The target is an acylphosphatase from Bacillaceae.

Target sequence: MAKLHAHMIISGRVQGVGFRFTTLQLADKYGITGWVRNLPDSTVEIEAEGKAEQLYQFIDQIKAGPSRVAKVRNVELSISDQLINYRTFNLKH

Starting antibody Fv, with heavy (HC) and light (LC) chains each numbered sequentially: VH: EVQLVESGGGLVQPGGSLRLSCAASGFSVSSPAMHWVRQAPGKGLEWVASIDPRFGRTSYADSVKGRFTISADTSKNTAYLQMNSLRAEDTAVYYCARRPDSEEVTGSGNALEYWGQGTLVTVSS VL: DIQMTQSPSSLSASVGDRVTITCRASQSVLDYLAWYQQKPGKAPKLLIYSADRLASGVPSRFSGSRSGTDFTLTISSLQPEDFATYYCQQSAYIPWTFGQGTKVEIK

Here is the predicted structure of the unmutated complex.
């Protein structure tokens, strides 16, 4: 399976609701590498790399709201086959 | 009210340069991504370039990569498209565009709700 | 690159007709599919986003649907102001790509 790169900007009620920690758990579940961070405009940014099927499942779970209290209103998504080749999945500042 | 107004189009010889401007009002260009889309006479729409000034992320269509540069000046609330090494196939109306306001439109993704009126670029020898 | 293939390239229809336009993506674009209407000399107008959601101010006779990589725009009862060219656009993959357009003309 070919690996893909996804960049996402997530808006809604997504900061201060356990979103980043739940994203770490989802990344581990689907074998995703990359990072997640809060942005000053109250959005969340994700860089995610993984095998295509697992990456799509990861994106679907993010869009559904990965924590009980998060409310995802929109996901700006950009997918490409140009990899950064992240080794781990981390919180980023 | 959100408004986008393009300017800077005109007639130019092959190999020449132009800079297009997209003046924004009703929002700050510092937040949502801004895009350029072009349409050759009698033809369909083609995405050209995008900028997200939140992190300076830019992307380009292969047909313009290396020749065009997208930028934004938040102090002037304006996005730009610098076009160098122009070719006849770059002849088109150039639109700037922006996604829906996220507070009012759930699940819009990257759809383009706001468009300027367009500015014509003609590259002719 | 993701190719977006629209069908038909053009059609002739009468006021009141049901019109269906299809768009096929060469691979999955999830639900990141939009439909635009464009009249001569004008900028495109957003009709549908996220495959099936109606944009603000768009009449309810317009609807969108998705089946896998196949997307459909339907106009349930064509009105005089609906004669235009329609484009689909995927915005999941860089580069973003549009279909070649479907011109809807008066019969």
């Amino acid at each position: 399976m070919a690996k893909l790169h996804a960049h996402m900007i997530i808006s809604g009620r997504v900061q201060g609701v356990g979103f980043r920690f739940t994203t770490l758990q989802l990344a581990d579940k689907y074998g995703i590498t990359g990072w997640v961070r809060n942005l000053p405009d109250s959005t969340v940014e994700i860089e995610a790399e993984g095998k295509a099927e697992q990456l799509y499942q990861f994106i679907d779970q993010i869009k559904a709201g990965p924590s009980r209290v998060a409310k995802v209103r929109n996901v700006e998504l950009s997918i490409s086959d140009q990899l950064i080749n992240y080794r781990t999945f981390n919180l980023k500042h | 009210e959100v408004q986008l107004v393009e300017s800077g189009g005109g007639l130019v010889q092959p190999g020449g340069s132009l800079r297009l401007s997209c003046a924004a009002s009703g929002f700050s260009v510092s937040s949502p991504a801004m895009h350029w889309v072009r349409q050759a006479p009698g033809k369909g729409l083609e995405w050209v370039a995008s900028i997200d000034p939140r992190f300076g992320r830019t992307s380009y269509a292969d047909s313009v990569k290396g020749r065009f540069t997208i930028s934004a000046d938040t102090s002037k609330n304006t996005a730009y498209l610098q076009m160098n090494s122009l070719r006849a196939e770059d002849t088109a109306v150039y639109y700037c565009a922006r996604r829906p306001d996220s507070e009012e439109v759930t699940g819009s993704g990257n759809a383009l709700e706001y468009w300027g009126q367009g500015t014509l670029v003609t590259v002719s020898s | 690159d993701i190719q977006m293939t629209q069908s038909p390239s053009s059609l002739s229809a009468s006021v009141g007709d049901r019109v269906t336009i299809t768009c096929r993506a060469s691979q999955s674009v999830l639900d990141y599919l939009a439909w635009y209407q464009q009249k001569p000399g004008k900028a495109p107008k957003l009709l549908i986003y996220s495959a099936d959601r109606l944009a603000s101010g768009v009449p309810s006779r317009f609807s969108g649907s998705r089946s896998g990589t196949d997307f459909t725009l339907t106009i349930s009862s064509l009105q005089p102001e609906d004669f235009a060219t329609y484009y689909c656009q995927q915005s999941a993959y860089i580069p973003w790509t549009f279909g070649q357009g479907t011109k809807v003309e008066i019969k």

All structures here are computed, as is every verdict on whether binding rises, falls or holds.

Q: What does HC Gly109→Ile, in CDR-H3, do to the starting design?

A: It is expected to help, and this mutant becomes the incumbent, the best design so far. Glycine offered a backbone hydrogen bond to target Asn74. Isoleucine packs against Asn74 and Glu76 and pairs backbone to backbone with Val75, while HC Ser102 and Val105 gain bonds to Asn74. This closer fit along the target's strand probably outweighs the packing lost by HC Arg99 and Thr106.

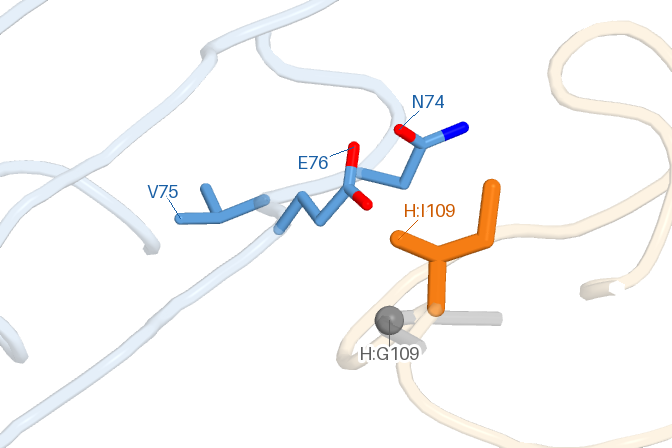
HC Gly109→Ile beside target Asn74, Val75 and Glu76, with the old side chain gray, the new one orange and target residues blue. These views use one predicted model apiece and draw its polar contacts as dashes; the text follows the consensus of the predictions, so the two can differ.

Q: How does HC Thr106→Glu, in the same loop, compare?

A: It is predicted to be very damaging. Threonine only grazed target Arg73 and Asn74. Glutamate packs against Arg73 but forms no salt bridge, and HC Ser102 loses hydrogen bonds to target Ser11 and Asn74. The added charge may unsettle a loop that already carries acidic residues.

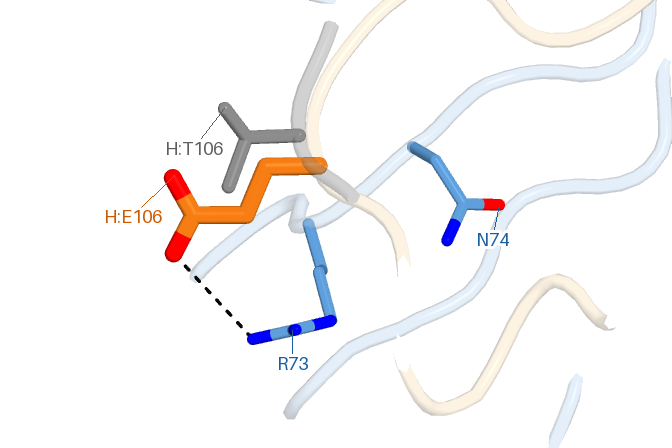
HC Thr106→Glu near target Arg73 and Asn74.

Q: What follows from HC Arg99→Tyr in CDR-H3 with LC Ser28→Gly in CDR-L1?

A: The pair is inferior by the score. Tyrosine packs against target Glu76 but cannot replace arginine's salt bridge, and glycine gives up serine's contact with target Tyr56. HC Ser102 also loses hydrogen bonds. Either edit could be responsible.

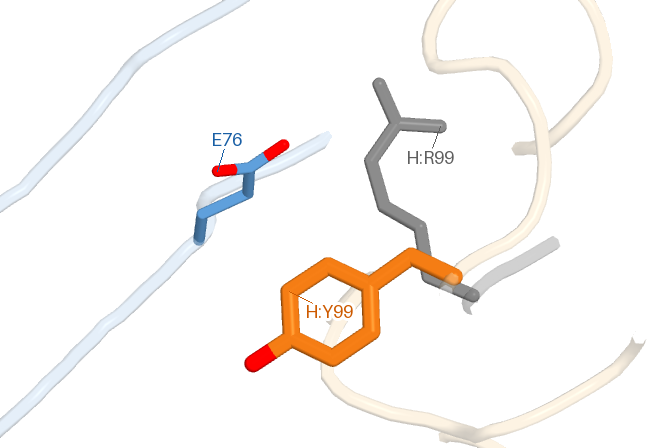
HC Arg99→Tyr beside target Glu76.

Q: Suppose HC Arg99→Tyr comes with HC Val105→Tyr instead?

A: This is expected to hurt badly, and no reliable complex is modelled. Arg99 had its salt bridge to target Glu76, and Val105 a backbone bond to target Asn74. Two new aromatic rings may distort CDR-H3, but there are no new contacts to confirm that.

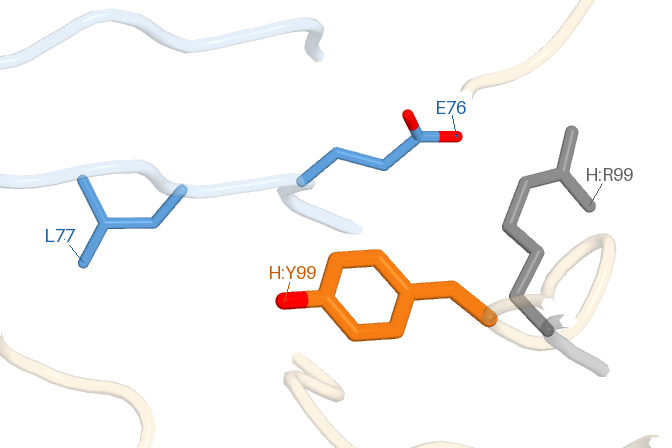
HC Arg99→Tyr with target Glu76 and Leu77.

Q: What is the effect of HC Phe55→Pro, in CDR-H2?

A: It is computed to be strongly unfavorable, leaving the binding mode uncertain. Phenylalanine lay across His7, Ile9, Leu39 and Glu45 on the target's sheet. Proline cannot cover that surface and restricts the backbone, and either could explain the result.

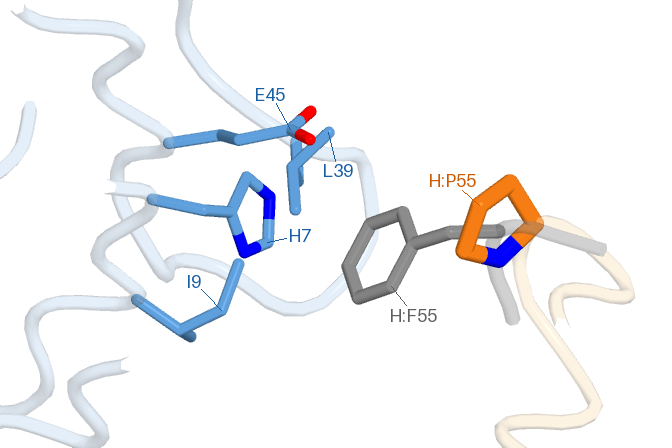
HC Phe55→Pro laid onto the incumbent's pose, with target His7, Ile9, Leu39 and Glu45.

Q: How do HC Ala33→Pro in CDR-H1, HC Ile109→Gly and LC Tyr93→His in CDR-L3 fare together?

A: They are predicted to be advantageous, and all three pass into the new incumbent. Histidine trades tyrosine's packing on target Leu4 and Ser80 for packing and a hydrogen bond at Tyr56, while keeping Ile79. LC Gln27 also bonds to Tyr56. Alanine only brushed target Glu76, and proline makes no lasting contact. Glycine undoes the first edit and restores its backbone bond to target Asn74, so isoleucine is dispensable in this setting. Better engagement of Tyr56 is a plausible cause, though no edit is isolated.

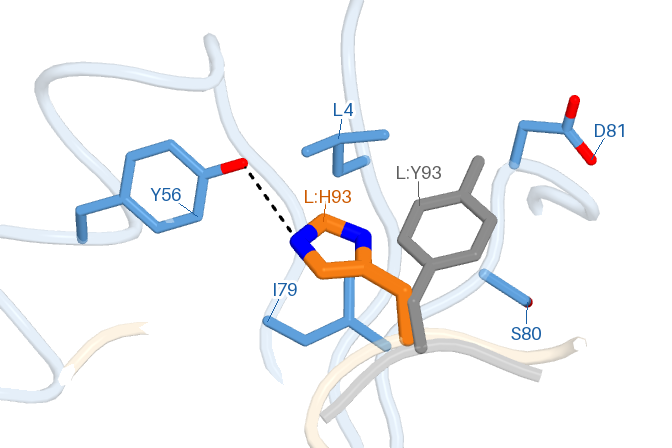
LC Tyr93→His among target Leu4, Tyr56, Ile79, Ser80 and Asp81.

Q: What about HC Phe55→Leu with HC Asn110→Arg in CDR-H3?

A: The combination is expected to hurt. Of phenylalanine's partners on the sheet, leucine reaches only Ile9. Arginine packs against target Glu76 but forfeits asparagine's hydrogen bond to the backbone of target Leu77. HC Arg54 also shifts its salt bridge from target Glu76 to Asp41. Both edits give something up, and their shares cannot be separated.

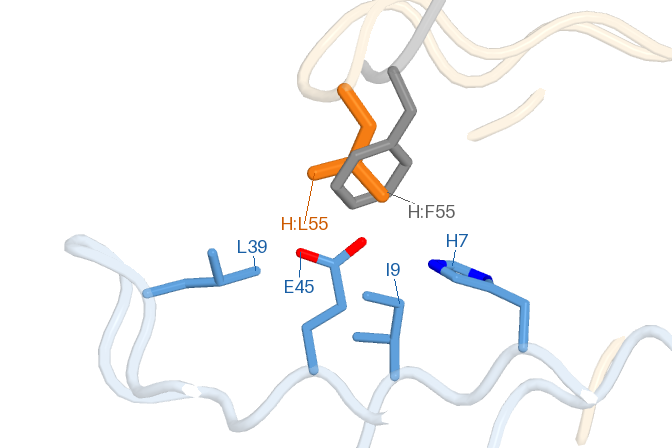
HC Phe55→Leu with target His7, Ile9, Leu39 and Glu45.

Q: What happens with LC Tyr32→Trp, in CDR-L1?

A: It is predicted to be tolerated, and the incumbent stays. Both rings pack against target Lys63 and Leu77 and donate a hydrogen bond to the Val75 backbone. Tryptophan adds packing on Ile59 and Val75 but loses the hydrogen bond to Lys63, apparently an even trade.

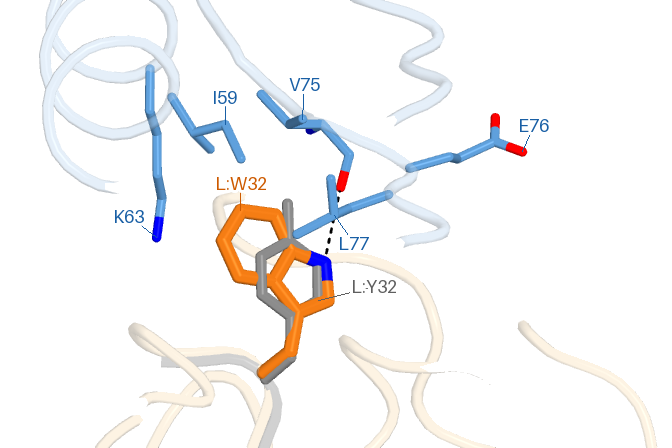
LC Tyr32→Trp among target Ile59, Lys63, Val75, Glu76 and Leu77.

Q: And LC Leu30→Trp, nearby in that loop?

A: This mutant is inferior by the score. Leucine rested on Tyr56 and Ile59 of the target's helix. Tryptophan keeps both, reaches Leu77 and Ile79 and hydrogen bonds to Asp60. However, LC Ser28 loses its packing on Tyr56 and LC His93 its bond to it. The bulky ring may gain contacts at its neighbors' expense.

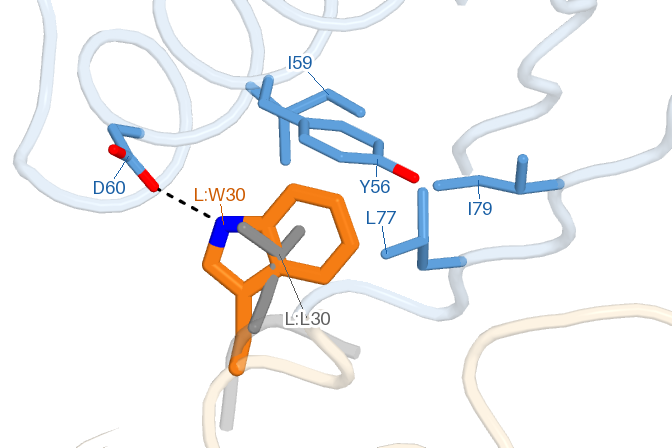
LC Leu30→Trp among target Tyr56, Ile59, Asp60, Leu77 and Ile79.

Q: What does LC Leu30→Gln do?

A: It is computed to be about neutral and is not kept. Glutamine still packs against target Tyr56 and hydrogen bonds to its backbone and to Asp60. Those bonds seem to offset the loss of packing on Ile59 and of the contacts that LC Gln27 and His93 made with Tyr56. The site can evidently accept a polar side chain.

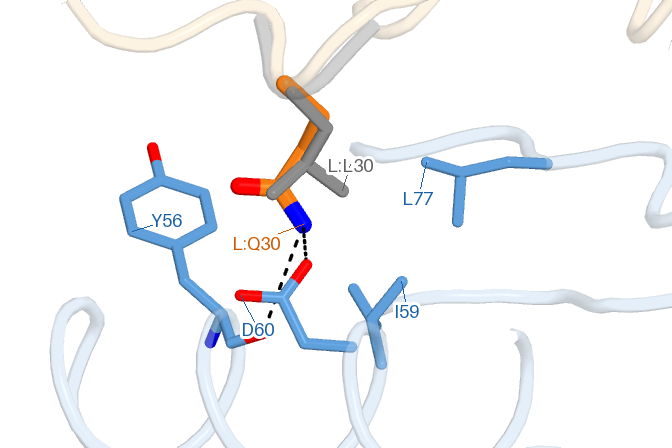
LC Leu30→Gln with target Tyr56, Ile59, Asp60 and Leu77.

Q: How does the design respond to HC Arg57→Tyr in CDR-H2, HC Gly107→Trp in CDR-H3 and LC Tyr32→Leu?

A: The set is predicted to be severely damaging, with no dependable placement on the target. Arg57 packed on target His7 and formed a salt bridge with Glu47, Gly107 paired with the backbone of target Arg73 and Val75, and Tyr32 bonded to target Lys63 and Val75. Lost charge, added bulk or the missing hydroxyl could each contribute.

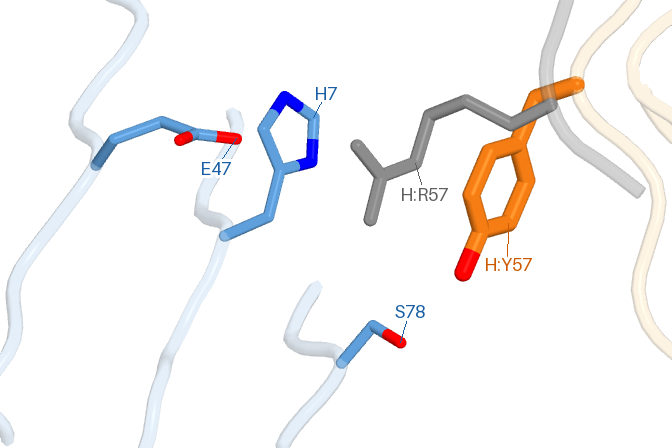
HC Arg57→Tyr laid onto the incumbent's pose, with target His7, Glu47 and Ser78.

Q: What comes of HC Thr106→Lys with LC Tyr32→His?

A: They are expected to hurt greatly, and the model finds no convincing complex. Threonine packed against target Arg73, which might repel a lysine. Histidine may be too short to reproduce tyrosine's contacts with target Lys63, Val75 and Leu77. Neither explanation is tested separately.

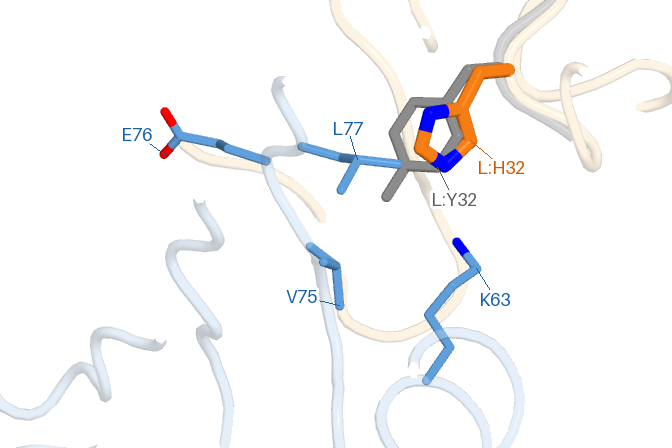
LC Tyr32→His laid onto the incumbent's pose, with target Lys63, Val75, Glu76 and Leu77.

Q: How does LC Tyr32→Asp fare alone?

A: It is far inferior by the score and yields no trustworthy pose. Aspartate could in principle pair with target Lys63, but it lacks the ring that covered Leu77 and the donor that reached the Val75 backbone. Since tryptophan was tolerated, the position appears to need a large aromatic that can donate a hydrogen bond.

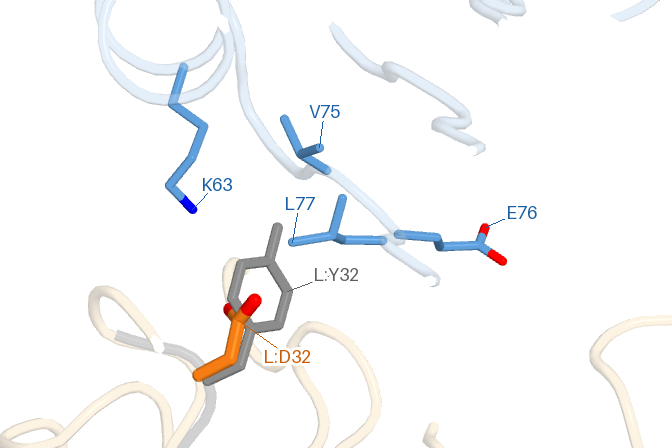
LC Tyr32→Asp laid onto the incumbent's pose, with target Lys63, Val75, Glu76 and Leu77.

Q: What if HC Arg99→Tyr is paired with HC Ser108→Arg, also in CDR-H3?

A: The pair is predicted to be tolerated, without displacing the incumbent. Tyrosine keeps the packing on target Glu76 but loses the salt bridge. Arg108 makes a backbone bond to target Asn74, where serine bonded to Lys63. The Arg99 bridge is therefore not indispensable, although the new arginine may compensate by restoring the loop's charge.

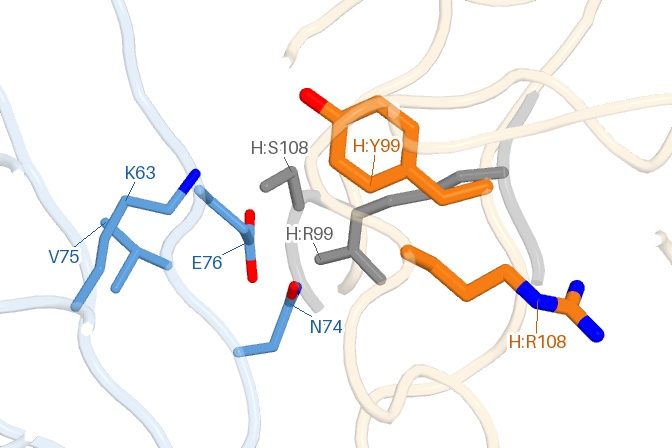
HC Arg99→Tyr and HC Ser108→Arg with target Lys63, Asn74, Val75 and Glu76.

Q: What is the result of HC Gly107→Ser?

A: Predicted binding is essentially unchanged, and the incumbent stands. Glycine's backbone bonds to target Arg73 and Val75 give way to glancing contact with Arg73 and Asn74. The contacts do not explain why this costs so little.

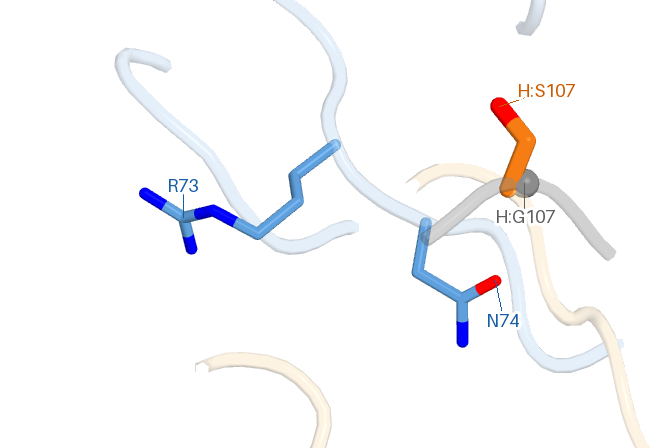
HC Gly107→Ser near target Arg73 and Asn74.

Q: What do HC Glu103→Ile and HC Val105→Ile, both in CDR-H3, do alongside LC Leu30→Asp?

A: They are computed to be highly unfavorable, and no credible complex emerges. Glu103 only skimmed target Arg73, and Val105 Arg73 and Asn74, though both may shape the loop. Aspartate removes leucine's hydrophobic surface from target Tyr56 and Ile59 and may bring a like charge near Asp60. The cause remains unresolved.

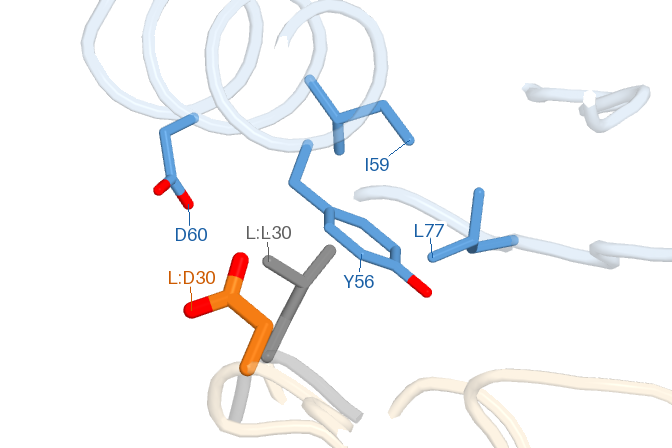
LC Leu30→Asp laid onto the incumbent's pose, with target Tyr56, Ile59, Asp60 and Leu77.

Q: How does HC Gly107→Asn with LC Ser28→Trp compare?

A: The pair is expected to help, and both edits are kept. Asparagine retains the backbone bond to target Arg73 but not that to Val75. Tryptophan packs against target Tyr56 as serine did, while LC Gln27 loses its bond there. A broader aromatic surface against Tyr56 could explain the gain, but neither edit was tried alone.

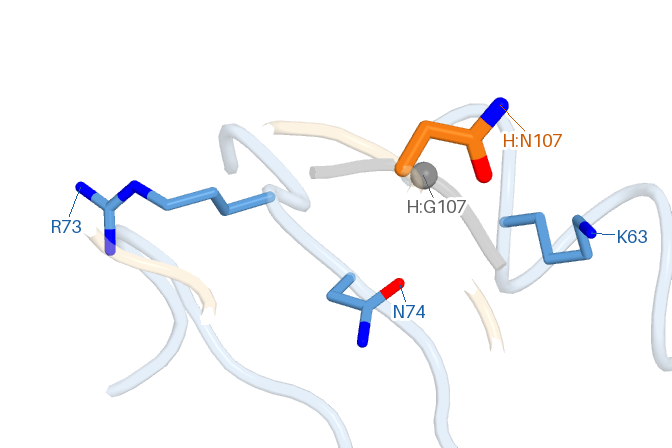
HC Gly107→Asn with target Lys63, Arg73 and Asn74.

This last mutant is the best overall, far superior to the start by the score, with a confidently modelled interface. It carries HC Ala33→Pro, HC Gly107→Asn, LC Ser28→Trp and LC Tyr93→His.

Final sequence: VH: EVQLVESGGGLVQPGGSLRLSCAASGFSVSSPPMHWVRQAPGKGLEWVASIDPRFGRTSYADSVKGRFTISADTSKNTAYLQMNSLRAEDTAVYYCARRPDSEEVTNSGNALEYWGQGTLVTVSS VL: DIQMTQSPSSLSASVGDRVTITCRASQWVLDYLAWYQQKPGKAPKLLIYSADRLASGVPSRFSGSRSGTDFTLTISSLQPEDFATYYCQQSAHIPWTFGQGTKVEIK

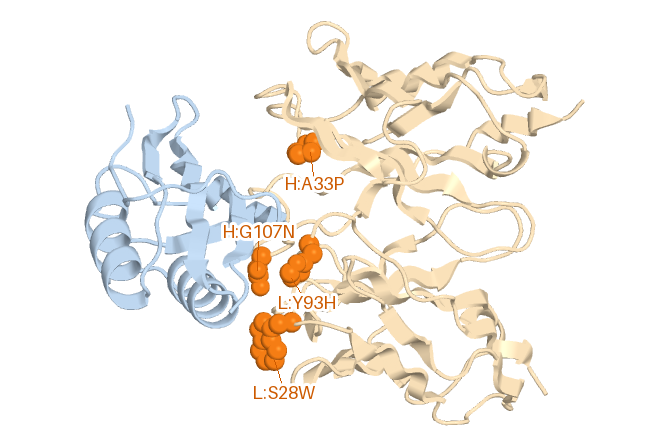
The final complex, with the target pale blue, the binder pale orange and side chains that differ from the start as orange spheres.

The predictions favor a binder that follows the target's strand from Arg73 to Ile79 with hydrogen bonds to its backbone and side chains. HC residues 107 to 110 and LC Tyr32, Ala92 and Ile94 supply these. Within CDR-H3, small or neutral polar residues suit position 107, either glycine or isoleucine can serve at 109, and threonine is preferred at 106.

At the target's helix, they favor surrounding Tyr56 with LC Trp28, His93 and a medium-sized, uncharged residue at LC 30, either leucine or glutamine. LC 32 needs tyrosine or tryptophan between target Lys63 and Leu77, with LC Asp31 nearby to pair with Lys63.

On the sheet, they favor keeping HC Phe55 over target Ile9 and Leu39, HC Arg57 against Glu47, and HC Arg54 against Glu76. HC Arg99 also bridges to Glu76 but can be replaced in some settings.

The edits to avoid are glutamate at HC 106, proline at HC 55, aspartate at LC 32 and tryptophan at LC 30, each predicted to be damaging alone. Leucine at HC 55, lysine at HC 106, aspartate at LC 30 and leucine or histidine at LC 32 are suspect, but appeared only in combinations. Extra contacts count for little when they disturb those the neighboring residues already make.